# Shaping a minibinder for a Sel1 repeat protein

The target is a Sel1 repeat family protein from Motiliproteus.

Target sequence: MRNAITSLWLGLVLALGSPLGFGQTPDSLSETDMALGYYKPLAEQGGAYAQLTIGEIYMEGAGVKQDLVEAYAWFAVASAQGVDEATAIMEHVYTKLDEAEREQARALAEQYIEHYSAP

Starting binder sequence: NSEQEIKQFIDRAQYLIFKAPKRVKEKGIKMSDEDKIKLLTIFEGQTFKSNEEALAYVKEVVDKLPPPVKEIMLEELKKLQ

This is the structural model for those sequences.
């Protein structure tokens, strides 16, 4: 069911968002909107590299407003599942957060680890 | 390969494939939207009994891409081996 919904969403974006010549320059709208919609269910099902991918999307603000707290939480669950690449990026993101954001990021990471780790 | 190991392999392969359009763009090479969607959804509806079978499938898909894109993708796929 999720794959069929994702495929309909991707097909709709192609029909509306990619006429001749537009999807190339700027790339942030056409490619990353599709990527977030495709990878988010995979990340929520416990796919560790999908979680890394979603974290990178939020870190870069690619097709969504940049949100380093959200990025940190997705990197944290990927790291907890053994993705070493996520650990280094997570630490880098942490240095960019202010103290209030760090508290929020740690709390959100704990929730995401509890809810989105693979069984 | 266990079922869990194959899932982990596919999960990592999807990440590497997700990164590939950025590397292609950095080299000044354009990818069609059709090819980008093909790669994004490469594993949709697929199941495999081994990492080797999954990798062979990915290489088959990549082999149909235009040569400059194909070469970049094959280099990325070496990270799975």

Every structure and binding outcome here is a computed prediction, not a measurement.

## Round 1

Is phenylalanine in place of the binder's Leu40 an improvement or a regression? Neither; predicted binding is on par with the start. The mutation puts an aromatic ring on helix 2, but neither version can be placed reliably on the target, so there are no contacts to compare. The starting sequence remains the working design.

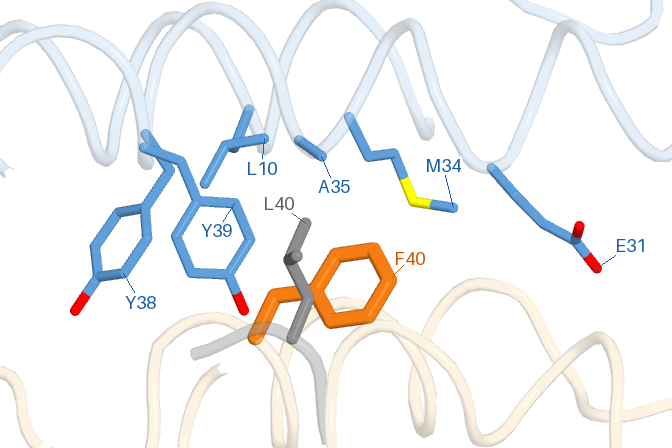
Phenylalanine (orange) in place of the binder's Leu40 (gray), with target residues including Met34, Ala35, Tyr38 and Tyr39 in blue. Dashes in these pictures mark polar contacts in a single prediction; the description keeps to bonds found in a majority of the models.

## Round 2

Do serine in place of Asp11 and methionine in place of Leu40 reduce the binder's affinity? Yes, predicted affinity decreases. Helix 1 loses a negative charge and helix 2 gains a more flexible side chain, but with no dependable binding position before or after, contacts cannot explain the decline. Both mutations are dropped.

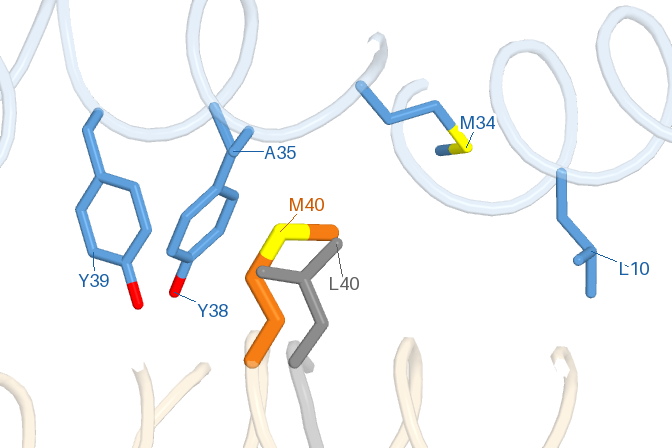
Methionine in place of the binder's Leu40, with target Met34, Ala35, Tyr38 and Tyr39.

## Round 3

Any binding penalty from alanine in place of Lys7 and arginine in place of Asp33 in the binder? None; the prediction is a bonus, and a well-defined complex emerges. Ala7, on helix 1, rests against the target's Trp9. Arg33, on helix 2, hydrogen bonds to the target backbone at Pro26 and Leu29.

Arginine can donate hydrogen bonds to backbone carbonyls, which aspartate cannot, and a small alanine may leave room for tryptophan. Either could account for the gain, and both enter the working design.

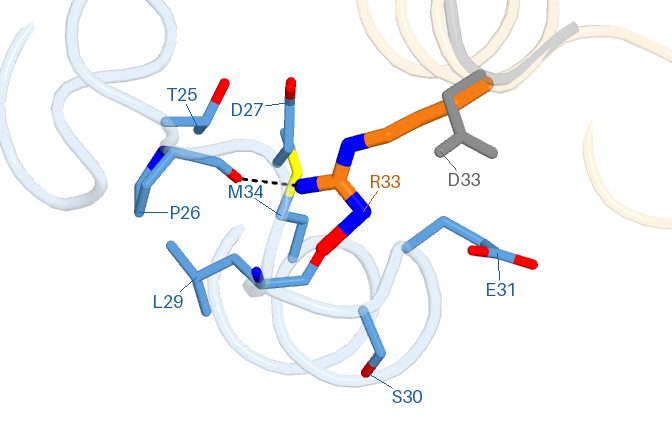
Arginine in place of the binder's Asp33, with target Pro26, Asp27, Leu29 and Ser30.

## Round 4

What happens to binding with asparagine in place of the binder's Asp11? It is predicted to fall sharply. Asp11 lies against the target's Trp9, Gly47 and Tyr49 and hydrogen bonds to the backbone of Ala48, Tyr49 and Ala50. With asparagine, the binder has no reliable placement.

Those backbone groups begin a target helix, where exposed amides welcome a negative charge. Asparagine is similar in size but neutral, so the charge probably matters. Asp11 stays.

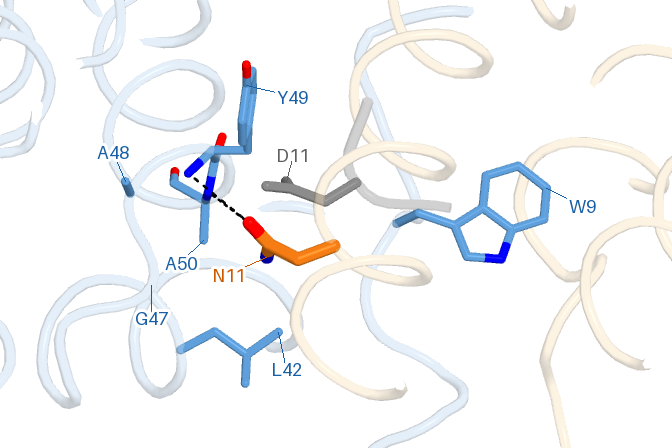
Asparagine in place of the binder's Asp11, with target Gly47, Ala48, Tyr49 and Ala50.

## Round 5

Is a binder with alanine in place of Phe18 and serine in place of Thr41 an improvement or a regression? A predicted regression. Phe18, on helix 1, meets the target's Tyr39, Thr53 and Ile57, while Thr41, in a binder loop, touches target Tyr38. Once both are trimmed, the complex becomes uncertain. Lost nonpolar surface is a plausible cause, though this round cannot divide the blame. Neither mutation is kept.

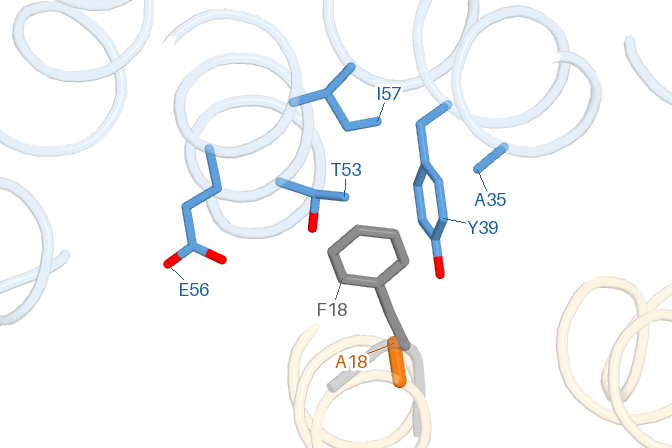
Alanine in place of the binder's Phe18, with target Tyr39, Thr53 and Ile57.

## Round 6

Does methionine in place of Pro21 reduce the binder's affinity? No, modelled affinity increases. Neither residue makes lasting contact with the target, but the binder shifts and its Arg12 gains a hydrogen bond to target Tyr49.

Proline lacks the amide hydrogen that ties a helix together, so replacing it may let helix 1 present its other side chains better. Met21 joins the working design.

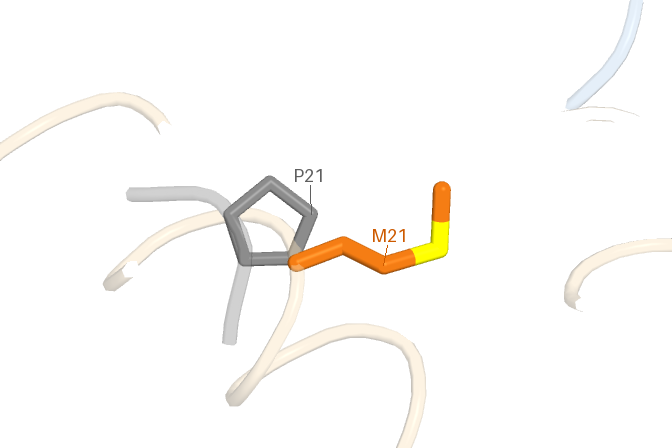
Methionine in place of the binder's Pro21, with no target residue near enough to draw.

## Round 7

Any penalty from phenylalanine in place of Ile37 and aspartate in place of Thr41 in the binder? Yes, predicted binding suffers. The binder moves, yet its position 37, on helix 2, still meets target Met34, and its position 41 still meets target Tyr38. Extra bulk or a poorly accommodated charge could be responsible, but the contacts do not settle it. Both mutations are set aside.

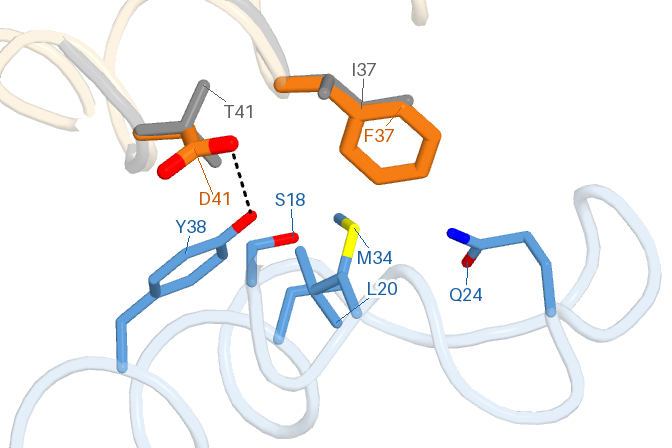
Phenylalanine and aspartate in place of the binder's Ile37 and Thr41, with target residues including Met34 and Tyr38.

## Round 8

What happens with histidine in place of Arg33 and lysine in place of Leu40 in the binder? Predicted binding stays about the same. Arg33, by now hydrogen bonded to target Ser30, gives way to a histidine against target Pro26. Leu40 covers the target's Met34, Ala35 and Tyr38, whereas lysine retains only Ala35.

As the binder repositions, its Arg12 loses the bond to target Tyr49, and its Gln14 parts from target Tyr39. These thinner contacts do not explain the level outcome. The working design is unchanged.

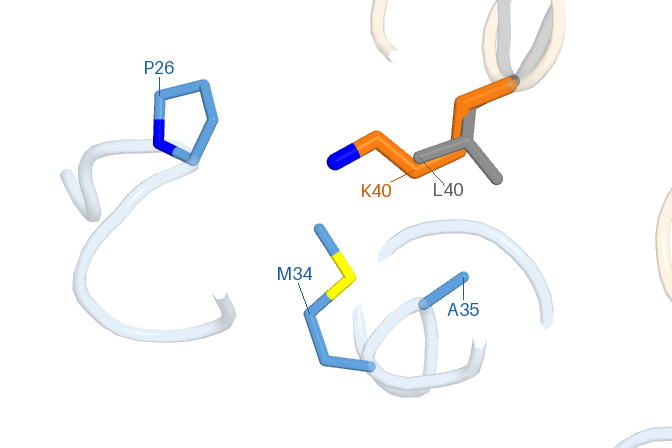
Lysine in place of the binder's Leu40, with target Pro26, Met34 and Ala35.

## Round 9

Is glutamine in place of the binder's Tyr15 an improvement or a regression? A large regression in predicted binding. From helix 1, Tyr15 lies across the target's Tyr49, Leu52 and Thr53 and hydrogen bonds to its Glu56. The glutamine variant finds no convincing position. Glutamine can form hydrogen bonds too, but it probably cannot replace the ring's broad surface and reach. Tyr15 stays.

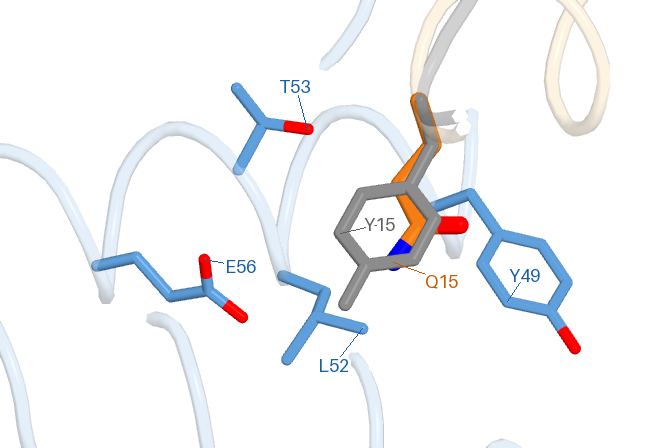
Glutamine in place of the binder's Tyr15, with target Tyr49, Leu52, Thr53 and Glu56.

## Round 10

Do glycine in place of Tyr15 and arginine in place of Lys25 reduce the binder's affinity? Yes, predicted affinity drops steeply, and the complex is again poorly defined. Glycine removes the whole tyrosine side chain and tends to loosen helices. Lys25, further along helix 1, only grazes target Glu31, so losing tyrosine is the likelier cause, though it is not isolated here. Neither mutation goes forward.

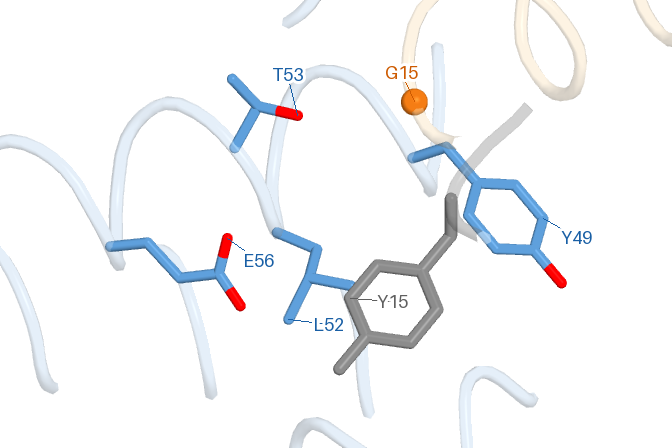
Glycine in place of the binder's Tyr15, with target Tyr49, Leu52, Thr53 and Glu56.

## Round 11

Any penalty from phenylalanine in place of Leu40 in the present working design? None; it is a predicted bonus. Phenylalanine keeps leucine's contacts with the target's Met34, Ala35 and Tyr38 and extends to its Tyr39. The binder backbone here also hydrogen bonds to target Tyr38.

A larger ring seems to suit this tyrosine-rich patch. The same mutation makes no difference in round 1, perhaps because it helps only once the binder has a settled position. Phe40 is carried forward.

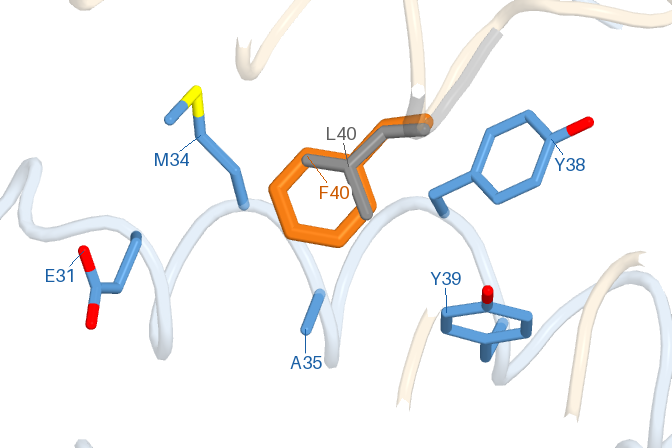
Phenylalanine in place of the binder's Leu40, with target Glu31, Met34, Ala35, Tyr38 and Tyr39.

## Round 12

What happens with asparagine in place of Gln14 and serine in place of Thr41 in the binder? Predicted binding rises greatly. Asn14, on helix 1, preserves glutamine's hydrogen bond to target Tyr38, along with its backbone bond and contact with target Tyr39, and now also nestles against Tyr38. Ser41 only brushes that tyrosine, and the binder shifts, drawing its Ile37 off target Met34.

Shorter side chains may permit a closer fit around the tyrosines, but neither mutation can claim the gain alone. Both enter the working design.

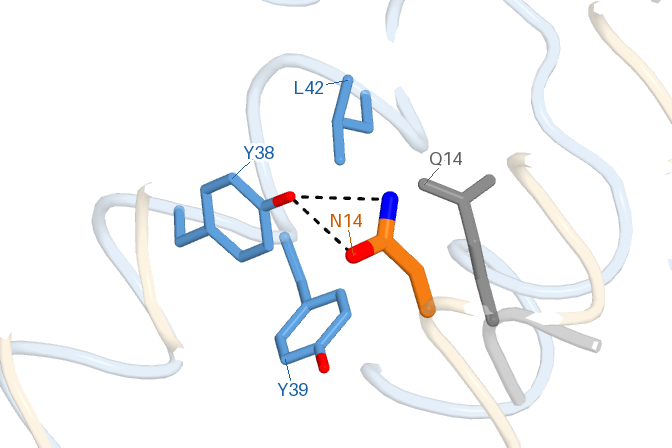
Asparagine in place of the binder's Gln14, with target Tyr38, Tyr39 and Leu42.

## Round 13

Is a binder with histidine in place of Tyr15 and isoleucine in place of Ser41 an improvement or a regression? A severe predicted regression. Histidine still meets the target's Tyr49 and Leu52 but bonds to its Thr53 instead of Glu56. Isoleucine contacts target Leu10.

In the altered arrangement, binder Glu44 reaches target Ser7, and binder Phe40 regains a backbone bond to target Tyr38 while leaving Tyr39. Binder Arg33 loses its bond to the target backbone at Leu29. Histidine may be too short for Glu56, though isoleucine could also disturb the fit. Both are discarded.

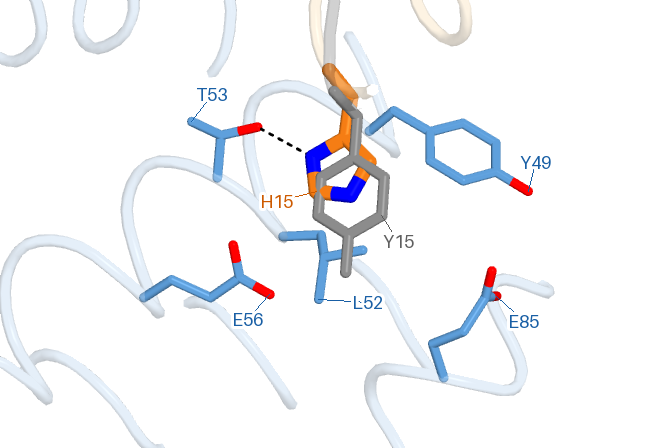
Histidine in place of the binder's Tyr15, with target Tyr49, Leu52, Thr53 and Glu56.

## Round 14

Does alanine in place of Phe18, on its own, reduce the binder's affinity? Yes, computed affinity decreases. Alanine still touches the target's Tyr39 but no longer reaches its Thr53 or Ile57. With no accompanying mutation, this suggests that the ring earns its place by spanning neighbouring target helices. Phe18 stays.

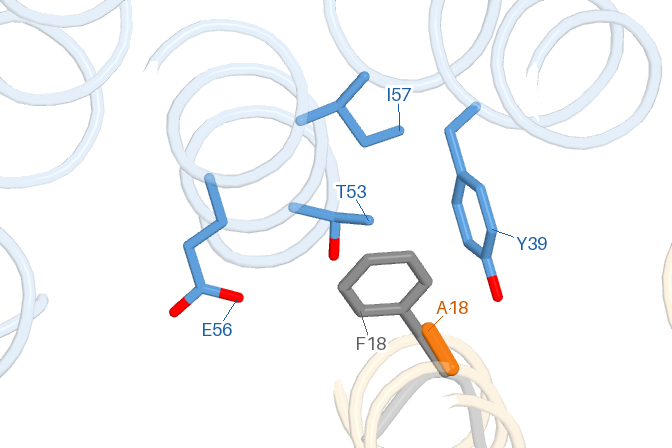
Alanine in place of the binder's Phe18, with target Tyr39, Thr53, Glu56 and Ile57.

## Round 15

Any penalty from valine in place of the binder's Arg33? Yes, a predicted penalty. Arginine now bonds to the target backbone at Pro26 and Leu29, lies along Pro26 and Asp27, and forms a salt bridge with Asp27. Valine maintains no target contact, presumably because it lacks the length, charge and hydrogen bond donors. Arg33 is retained.

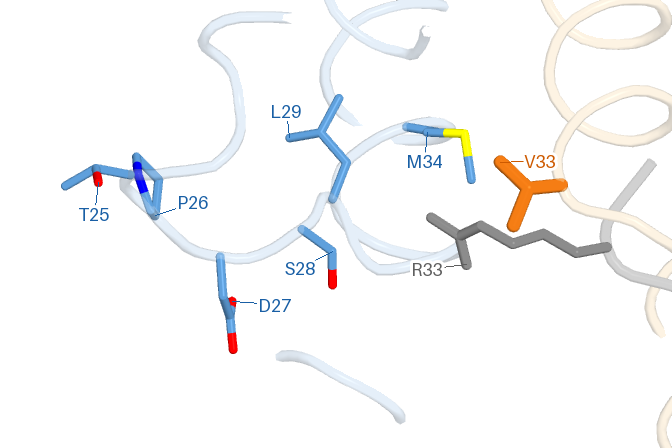
Valine in place of the binder's Arg33, with target Pro26, Asp27 and Leu29.

## Round 16

What happens with arginine alone in place of the binder's Lys25? Binding is expected to stay put. Where lysine skims target Glu31, arginine forms salt bridges with the target's Glu31 and Glu60. Such pairs may yield little because charged groups must give up water to meet. The result also points toward glycine as the trouble in round 10. The working design keeps Lys25.

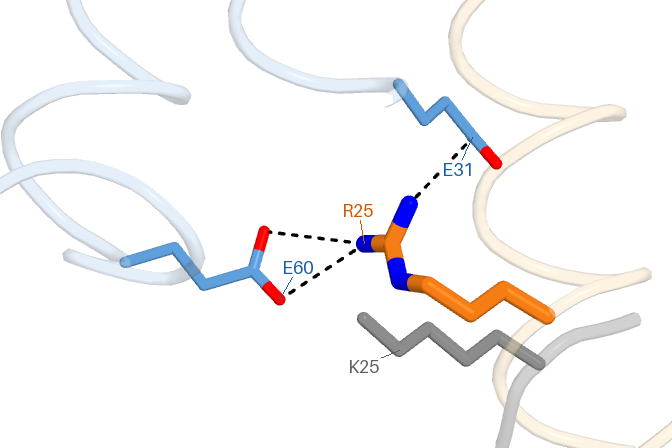
Arginine in place of the binder's Lys25, with target Glu31 and Glu60.

## Round 17

Is lysine in place of the binder's Asn14 an improvement or a regression? A large predicted regression. Lysine makes the same kinds of contact with target Tyr38 and Tyr39, but the binder is displaced. Its Arg33 loses the bonds to the target backbone at Pro26 and Leu29, and its Phe40 leaves target Glu31. Accommodating a long, charged side chain here may cost contacts elsewhere. Asn14 stays.

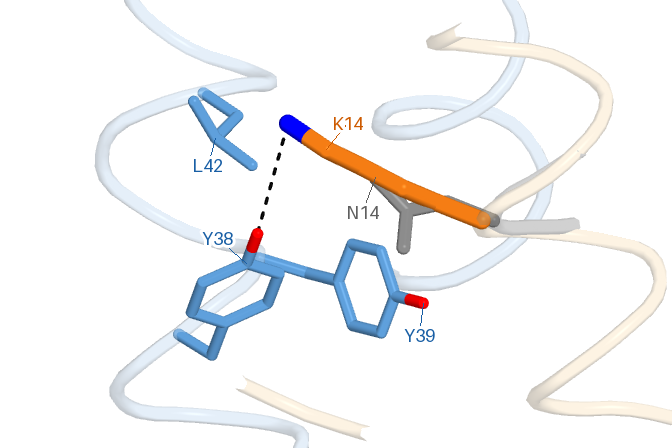
Lysine in place of the binder's Asn14, with target Tyr38, Tyr39 and Leu42.

## Round 18

Does lysine in place of Glu44 reduce the binder's affinity? No, predicted affinity holds steady. Neither side chain at this loop position engages the target consistently, which probably explains why reversing the charge matters so little. The mutation is not adopted.

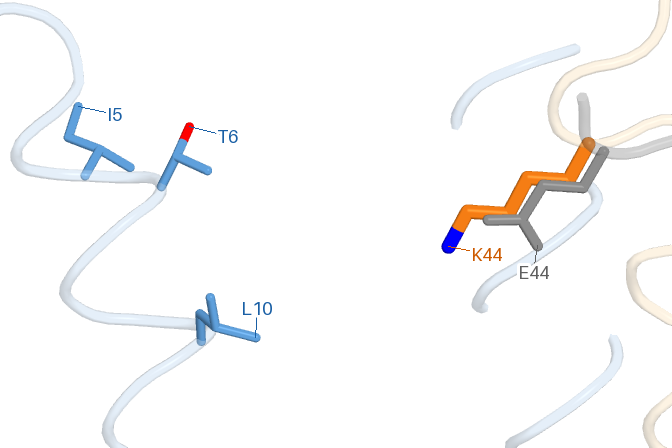
Lysine in place of the binder's Glu44, with target Ile5, Thr6 and Leu10.

## Round 19

Any penalty from lysine in place of the binder's Glu71? None is predicted, and no bonus either. This position on helix 4 has no regular partner on the target with either charge, so there seems little to gain or lose. The working design keeps Glu71.

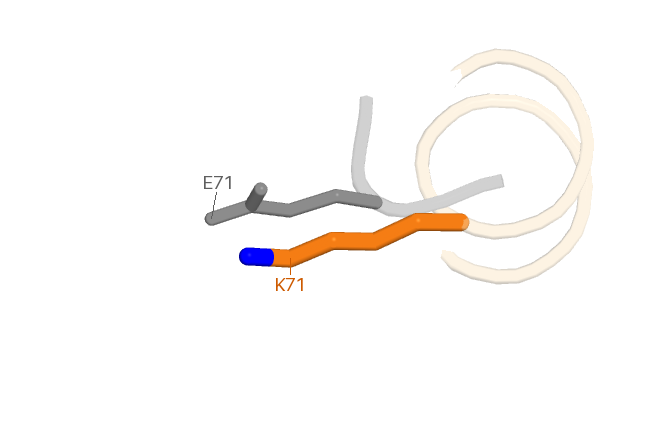
Lysine in place of the binder's Glu71, with no target residue near enough to draw.

## What the target wants from a binder

The best design overall is the one reached in round 12, predicted to bind far better than the start. It carries Ala7, Asn14, Met21, Arg33, Phe40 and Ser41.

Final binder sequence: NSEQEIAQFIDRANYLIFKAMKRVKEKGIKMSREDKIKLFSIFEGQTFKSNEEALAYVKEVVDKLPPPVKEIMLEELKKLQ

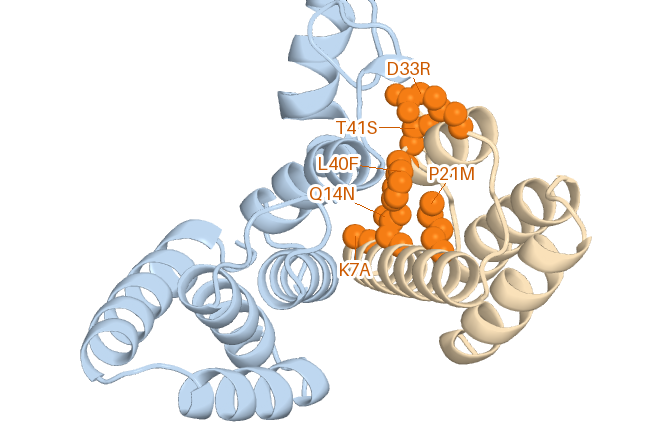
The whole final complex, with the target pale blue, the binder pale orange and side chains that differ from the start as orange spheres.

On binder helix 1, the predictions favor aspartate at 11 for the target backbone from Ala48 to Ala50, tyrosine at 15 for the target's Tyr49, Leu52 and Glu56, and a large nonpolar ring at 18 for its Tyr39, Thr53 and Ile57. They favor a compact amide at 14 beside target Tyr38 and Tyr39, paired with serine at 41. The binder's Arg12 rests on target Tyr49, and its Lys19 and Lys22 form salt bridges with target Glu56 and Glu60 respectively, though no mutation tests these positions.

On binder helix 2, the predictions favor phenylalanine at 40 over the target surface from Glu31 to Tyr39, and arginine over valine at 33 for the target's Pro26, Asp27 and Leu29. Binder Lys36, also untested, pairs with target Glu31. Away from direct contact, methionine is preferred to proline at binder position 21.

The changes to avoid in the binder, by these predictions, are neutralizing Asp11, shrinking Tyr15 or Phe18, and putting lysine at 14. Extra salt bridges from position 25 and charge reversals at 44 or 71 bring no clear predicted gain.